# Nanobody substitutions against a 4'-phosphopantetheinyl transferase

The target is a 4'-phosphopantetheinyl transferase domain-containing protein from Agaricomycetes.

Target sequence: MTILGVGVDVLQLSRITSLMSRRTPERMALRILNSHELRLWSALPPDGAQRMRYIAVRWAIKEAAYKAIYHVVKPTWKELSYRTIEGQGSKPFLIYEPLDITEAVKLGQLHASVSHDGDYVFATVIAEAREDALSYVSRYLNLRPLHERARLTLS

Starting nanobody, numbered sequentially: QVQLVESGGGLVQPGGSLRLSCAASGFDLELYAMNWVRQPPGKGLEWVSGISLFFDTTVYADSVEGRFTIIRDNDKKMVYLQMTSLKTEDTAVYYCAKDPRHGFPGPGLDFDHEGQGTQVTVSS

The two are predicted to dock like this:
């Protein structure tokens, strides 16, 4: 297993509260949540506390994710999803879902953890490299010159 | 309707300092990642620095980290680039750029710049 990167983000909840009081929460949600996350967000009670926490967690995780992976891929806010399997209530997972499938194959699994302490949300993301089975075989059976090997093992 | 107006460039000696300004109008500055990019003489655009939407998380190109500081003032609708310890390699036209794809600030994207830029020349 190879780690491509680690990202961390700390977010003060009161900054979210201040921002959302100046803007409708919908404008903020529309900027950072994808359609799947927006549907779940819209189902939360409209009186604010759960909706605010939902946005804060996704902000912090997506910031941490970007920091972990931007040297390999350039994600948008909407290409990152922090979600559960629908209807199960399991621990949420982080996934990179780019529109360009050639970007998707540049990463392995993303691992995310979120903690809360008082007014703060703390997010950590670890990104794995994807090990290509053909690259593994090429490494052991490669009869090509080094410059051709380097070209073939980059995916 | 979107307008980004850069200013504050000039001629400065190596080791000197400058502060670039970007006046933004026609959009809610707080809702977008903002970047500084530059074009050195005879070269393409090069990403310099970025600042995230909302909470001002900053990122810098390796060549400028520790010397440049990006700042956003949402109330004044301004983005700044505070440059110190300037080198001849920093000579370029500098542009302020708005997030073109609802993304994070950072390198490697085509940037949507609206202004004419501001010239920075670092020379003895």
């Amino acid at each position: 297993m190879t780690i491509l990167g680690v990202g961390v983000d700390v977010l003060q909840l009161s900054r979210i509260t201040s921002l959302m009081s100046r803007r409708t929460p919908e404008r903020m949600a529309l900027r950072i949540l994808n359609s799947h996350e927006l549907r779940l967000w819209s189902a939360l009670p409209p009186d604010g506390a759960q909706r605010m926490r939902y946005i804060a967690v996704r902000w912090a995780i997506k910031e941490a994710a970007y920091k972990a992976i931007y040297h390999v891929v350039k994600p948008t806010w909407k290409e990152l999803s922090y979600r559960t399997i629908e209807g199960q209530g399991s621990k949420p997972f982080l996934i990179y879902e780019p529109l360009d499938i050639t970007e998707a194959v540049k990463l392995g699994q993303l691992h995310a953890s979120v903690s809360h302490d008082g007014d703060y949300v703390f997010a950590t993301v670890i990104a794995e490299a994807r090990e290509d089975a053909l690259s593994y075989v090429s490494r052991y059976l490669n009869l090509r010159p080094l410059h051709e090997r380097a070209r073939l093992t980059l995916s | 309707q979107v307008q980004l107006v850069e200013s504050g460039g000039g001629l400065v000696q190596p080791g000197g300092s400058l502060r670039l300004s970007c006046a933004a109008s026609g959009f809610d500055l707080e809702l977008y990642a903002m970047n500084w990019v530059r074009q050195p003489p005879g070269k393409g655009l090069e990403w310099v620095s970025g600042i995230s939407l909302f909470f001002d998380t900053t990122v810098y190109a390796d060549s400028v980290e520790g010397r440049f500081t990006i700042i956003r003032d949402n109330d004044k609708k301004m983005v700044y680039l505070q440059m110190t310890s300037l080198k001849t390699e920093d000579t370029a036209v500098y542009y302020c750029a708005k997030d073109p794809r609802h993304g994070f600030p950072g390198p490697g994207l085509d940037f949507d710049h609206e202004g004419q830029g501001t010239q920075v020349t670092v020379s003895s």

All structures and changes in binding here are computed predictions, not measurements.

## Step 1

What happens when tryptophan replaces the binder's E30?

E30W comes out far ahead of the start in the prediction and becomes the running best. The glutamate lies against target L19 and forms salt bridges with R22 and R23. Tryptophan gives up those bridges and spreads across target L19, R23, R27 and M28, while binder D75 pairs with target R23. The broad ring probably gains more by covering hydrophobic side chains and arginine stems than glutamate gains from its charge.

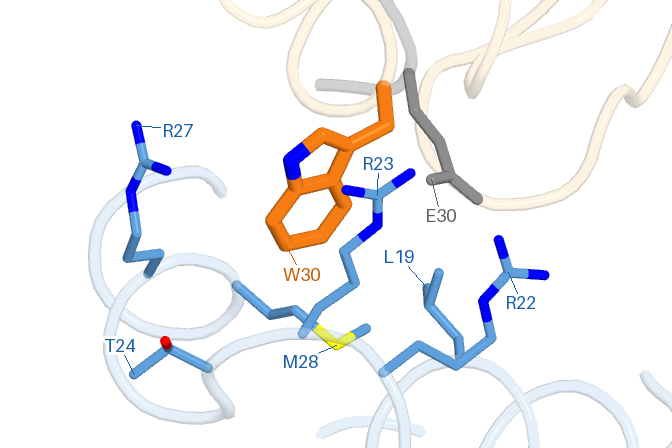
E30W beside target L19, R22, R23, R27 and M28, with the old side chain gray, the new one orange and target residues blue. In every panel, a dashed line is a polar contact in that particular model; the description keeps to bonds found in a majority of the models.

## Step 2

How does glutamine compare with the binder's D56?

D56Q comes out about level in the prediction, so the running best keeps D56. Aspartate only grazes target R15, whereas glutamine hydrogen-bonds to the backbone of target V10 and rests on L11. Other contacts form too, but binder F55 loses target I16 and L19, so gains and losses may cancel.

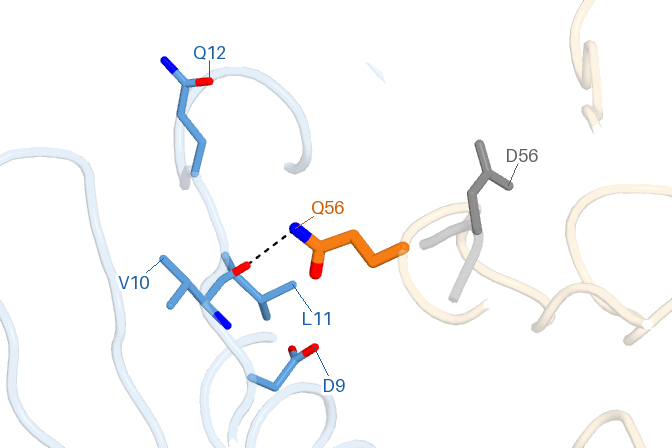
D56Q near target D9, V10 and L11, with the old binder laid onto the new pose.

## Step 3

What does phenylalanine do in place of the binder's L31?

In the prediction, L31F comes out behind the running best and is dropped. Both residues make a backbone hydrogen bond to target R31. Leucine also lies along target R27 and R31, but the ring lies against R23 and R27, and binder Y32 loses target R31. The bulkier side chain may fit this arginine-rich surface less well.

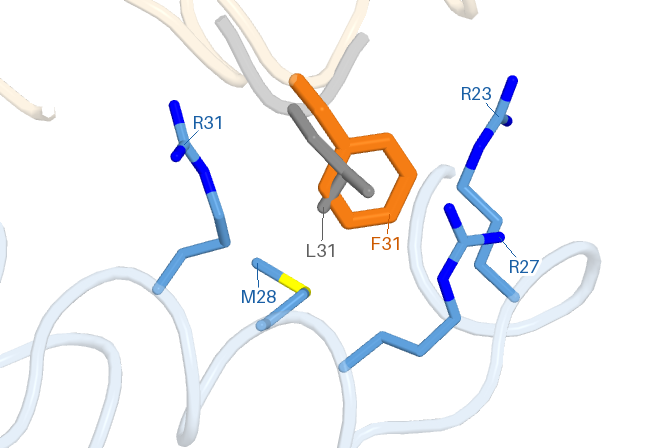
L31F among target R23, R27, M28 and R31.

## Step 4

How does the binder fare with aspartate in place of W30?

W30D comes out far behind in the prediction, and W30 stays. Aspartate forms salt bridges with target R22 and R23 but surrenders the ring's cover of L19, R27 and M28. As with glutamate, charge pairing seems a poor exchange for buried surface.

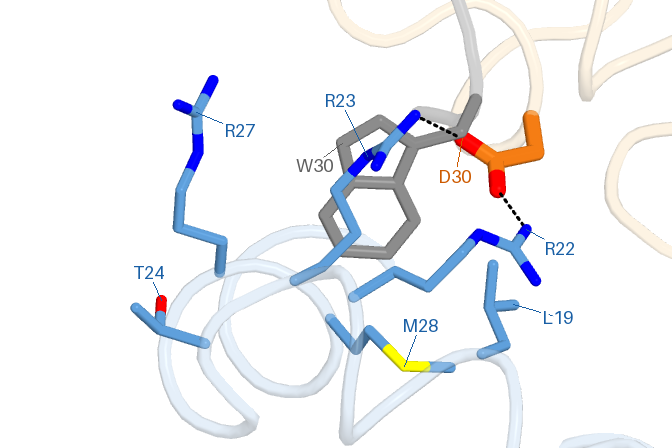
W30D beside target L19, R22, R23, R27 and M28.

## Step 5

What if the binder takes W30D and L53G together?

The pair falls far behind the running best in the prediction, and neither is kept. Beforehand, binder W30 covers the patch around target L19 and M28, and binder L53 touches target W59 and W77. The variant cannot be placed reliably on the target, so its contacts are unknown. Since W30D is already costly alone, the share due to L53G is unclear.

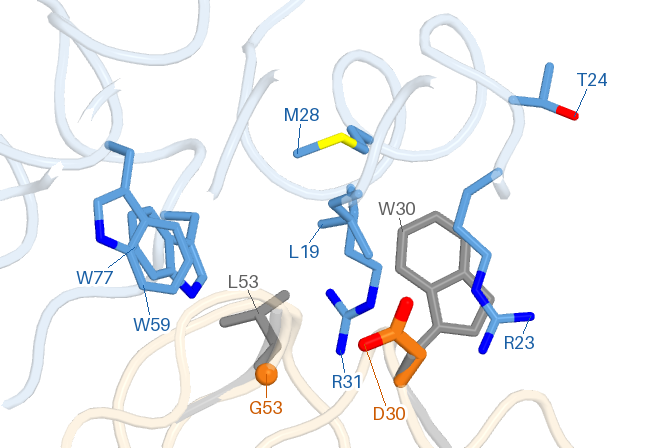
W30D and L53G near target L19, M28, W59 and W77, with the variant laid onto the earlier design's pose.

## Step 6

What follows from exchanging the binder's G108 for tryptophan?

G108W comes out ahead in the prediction and joins W30 in the running best. Glycine has no lasting contact with the target, while tryptophan reaches target Y66, Y70, K74 and P75. Those rings and the lysine's carbon chain offer a largely nonpolar surface, and covering it plausibly explains the gain.

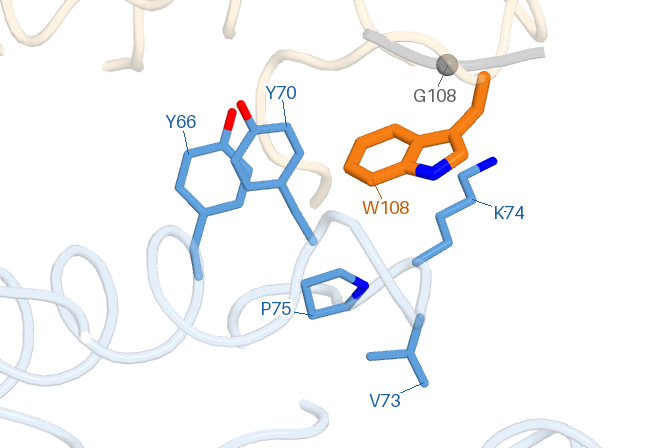
G108W beside target Y66, Y70, K74 and P75.

## Step 7

How does aspartate serve in place of the binder's L31?

The prediction puts L31D behind the running best, which retains leucine. Aspartate preserves the backbone hydrogen bond to target R31 and forms a salt bridge with R27, but leucine's packing against both is lost. Binder Y32 again loses target R31. Together with L31F, this suggests that leucine's shape matters more than added charge or bulk.

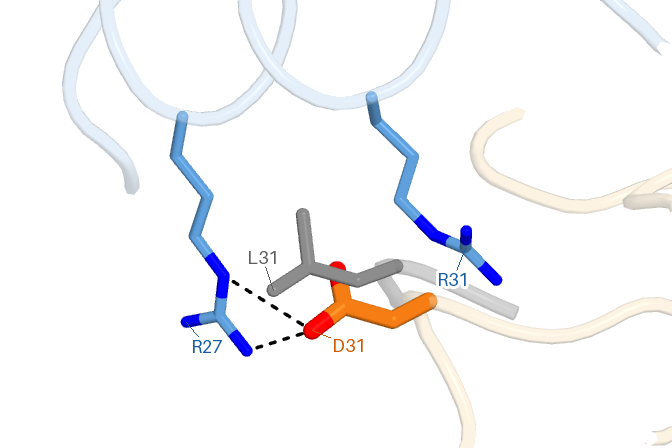
L31D next to target R27 and R31.

## Step 8

What happens when the binder's F54 and H102 both become glycine?

Together, F54G and H102G come out ahead in the prediction, and both enter the running best. Binder F54 sits among target L19, M28, I32 and W59, and binder H102 hydrogen-bonds to target R31 and W77. The glycines only brush the target, while binder L31 and L53 gain contact with target M28.

Removing bulk may let neighbours settle, but the contacts do not really explain the gain, and neither substitution can be credited alone.

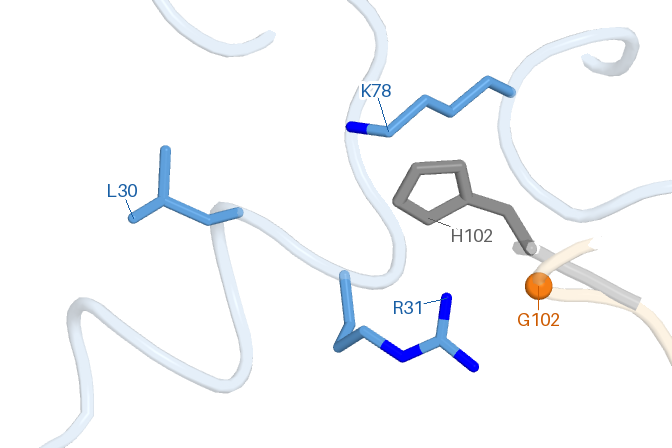
H102G near target L30, R31 and K78.

## Step 9

How does glutamate at binder position 30 fare in this setting?

With W30E, the design comes out far behind in the prediction, so tryptophan remains. Glutamate keeps target L19 and restores the salt bridges to R22 and R23, but loses the ring's packing against R23 and M28. This mirrors step 1 and again points to the value of broad nonpolar contact.

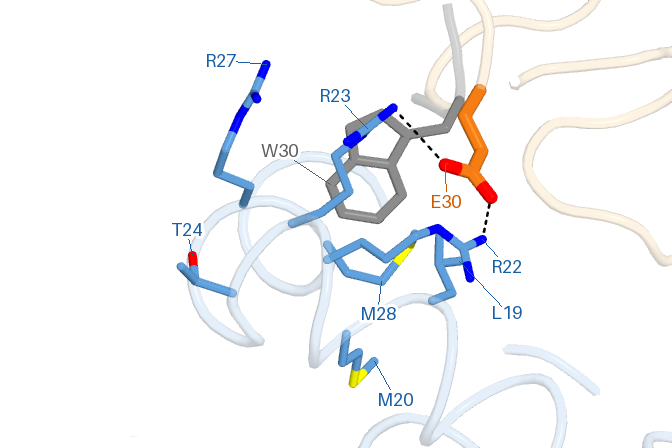
W30E beside target L19, R22, R23 and M28.

## Step 10

What is the effect of trimming the binder's D56 to glycine?

D56G roughly ties with the running best in the prediction and is not adopted. Aspartate now touches target E63 and sits near the negative charges of both D9 and E63, while glycine scarcely reaches E63. Relief from repulsion may offset the lost contact, or, given the glutamate result, this position may simply matter little.

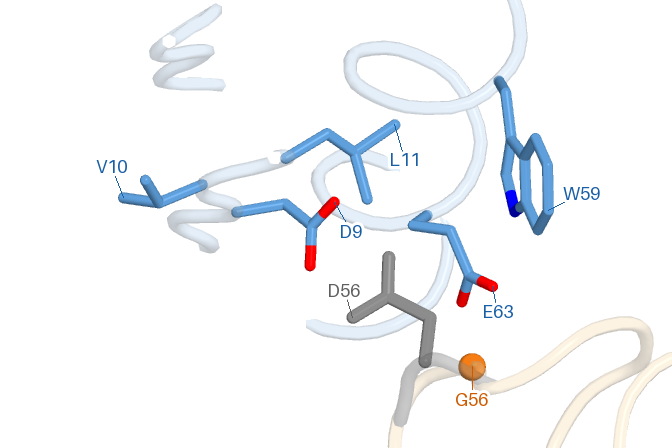
D56G near target D9, L11, W59 and E63.

## Step 11

How does arginine compare with the binder's F104?

F104R comes out far behind in the prediction and is set aside. Phenylalanine nestles among target K62, Y66, P75, T76, W77 and L80. Arginine gains a salt bridge with target E63 but retains only Y66 and W77 from that pocket. A flexible, charged chain probably fills the space less well than a flat, nonpolar ring.

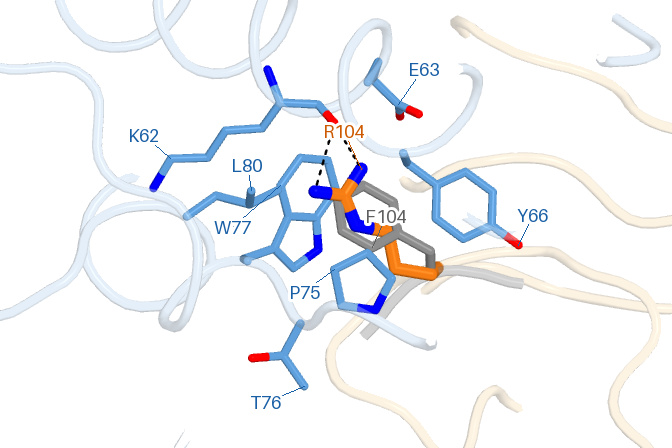
F104R among target K62, E63, Y66, W77 and L80.

## Step 12

What do R101Q and F104I do to the binder in combination?

They leave it far behind the running best in the prediction, and neither is carried forward. Binder R101 lies along target K74 and T76, whereas glutamine merely skims target R31. Isoleucine at binder position 104 holds target Y66, P75, T76 and W77 but misses K62 and L80, as arginine does. An underfilled pocket would fit both results, though R101Q may share the cost.

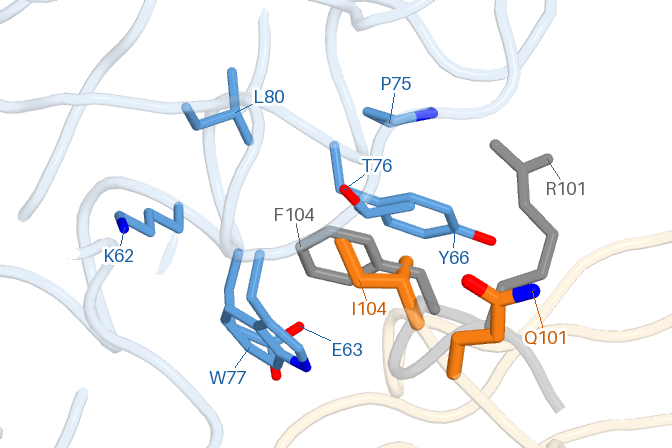
F104I and R101Q, shown with target K62, Y66, T76, W77 and L80.

## Step 13

What if arginine takes the place of the binder's W108?

In the prediction, W108R comes out behind, and the running best is unchanged. Tryptophan rests on target Y70, K74 and P75, while arginine finds no stable partner. Binder G103 also loses its backbone hydrogen bond to target W77. Uncovering the patch under the ring is a likely cost.

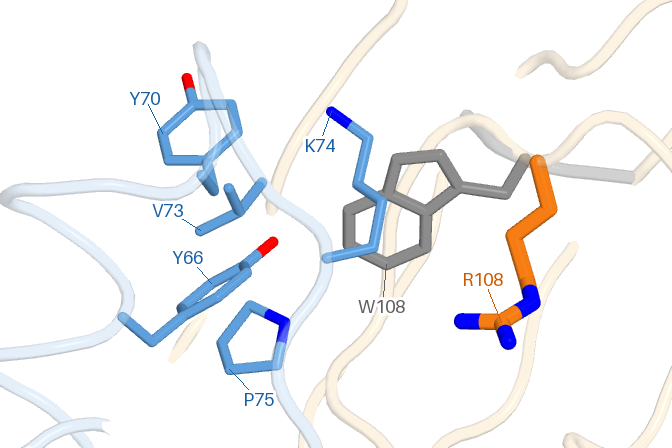
W108R near target Y70, K74 and P75.

## Step 14

How does the binder substitution L31F fare on the current running best?

L31F comes out far behind in the prediction, a larger setback than in step 3, and leucine stays. The ring keeps leucine's contacts with target R27, M28 and R31 and adds R23, while binder D28 moves its salt bridge from target R27 to R23. Bulk may again disturb the local fit, but the contacts do not account for the size of the loss.

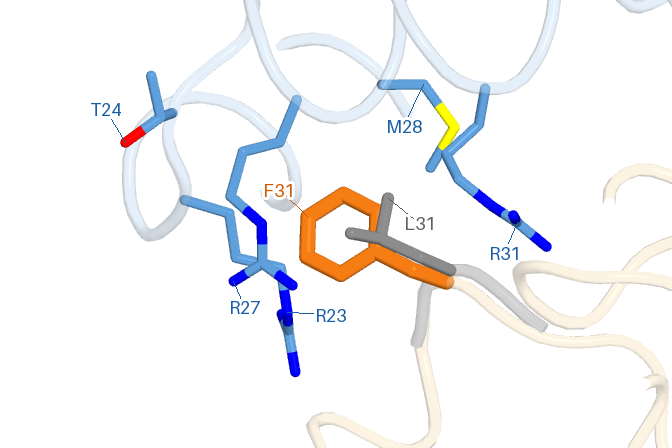
L31F beside target R23, R27, M28 and R31.

## Step 15

What does serine do in place of the binder's W108?

W108S comes out behind the running best in the prediction and is not kept. Serine makes no consistent contact, leaving target Y70, K74 and P75 without the ring, and the bond from binder G103 to target W77 is again lost. Glycine, arginine and serine all trail tryptophan here, which suggests that the ring's packing is what counts.

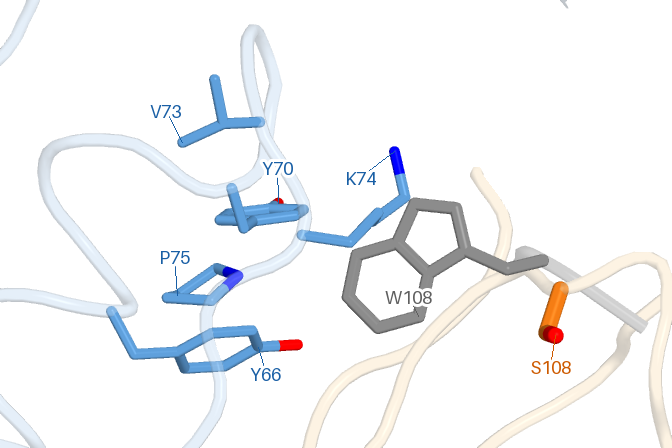
W108S near target Y70, K74 and P75.

## What this target wants from a binder

The best design overall carries E30W, F54G, H102G and G108W. It comes out far ahead of the start in the prediction, with a confidently modelled interface.

Final sequence: QVQLVESGGGLVQPGGSLRLSCAASGFDLWLYAMNWVRQPPGKGLEWVSGISLGFDTTVYADSVEGRFTIIRDNDKKMVYLQMTSLKTEDTAVYYCAKDPRGGFPGPWLDFDHEGQGTQVTVSS

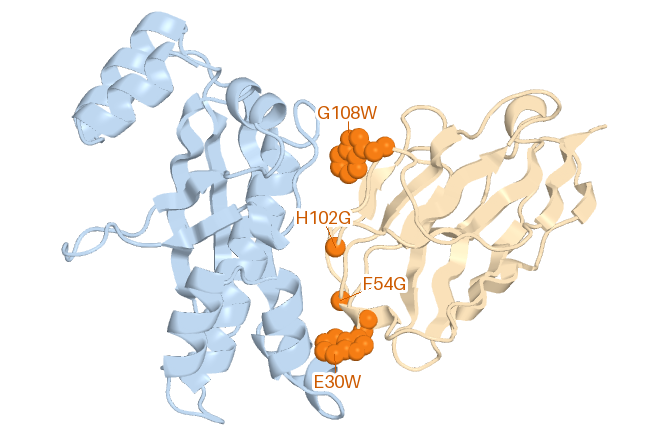
The whole final complex, with the target pale blue, the binder pale orange and side chains that differ from the start as orange spheres.

The predictions favor well-fitted nonpolar side chains at binder positions 30, 31, 104 and 108. Position 30 does best with tryptophan over target L19, R23 and M28, and position 31 with leucine along target R27, M28 and R31. Position 104 calls for phenylalanine in the pocket lined by target K62, Y66, W77 and L80, and position 108 for tryptophan on target Y70, K74 and P75.

Binder L53 and F55 add hydrophobic contact around target W59, though neither is tested alone. Glycines at binder positions 54 and 102 are favored as a pair, and position 56 tolerates aspartate, glutamine or glycine.

The main thing to avoid is trading packing for a salt bridge. Acids at binder positions 30 and 31 and arginine at 104 all find an opposite charge, yet all weaken predicted binding. The predictions also disfavor phenylalanine at 31 and losing the ring at 108.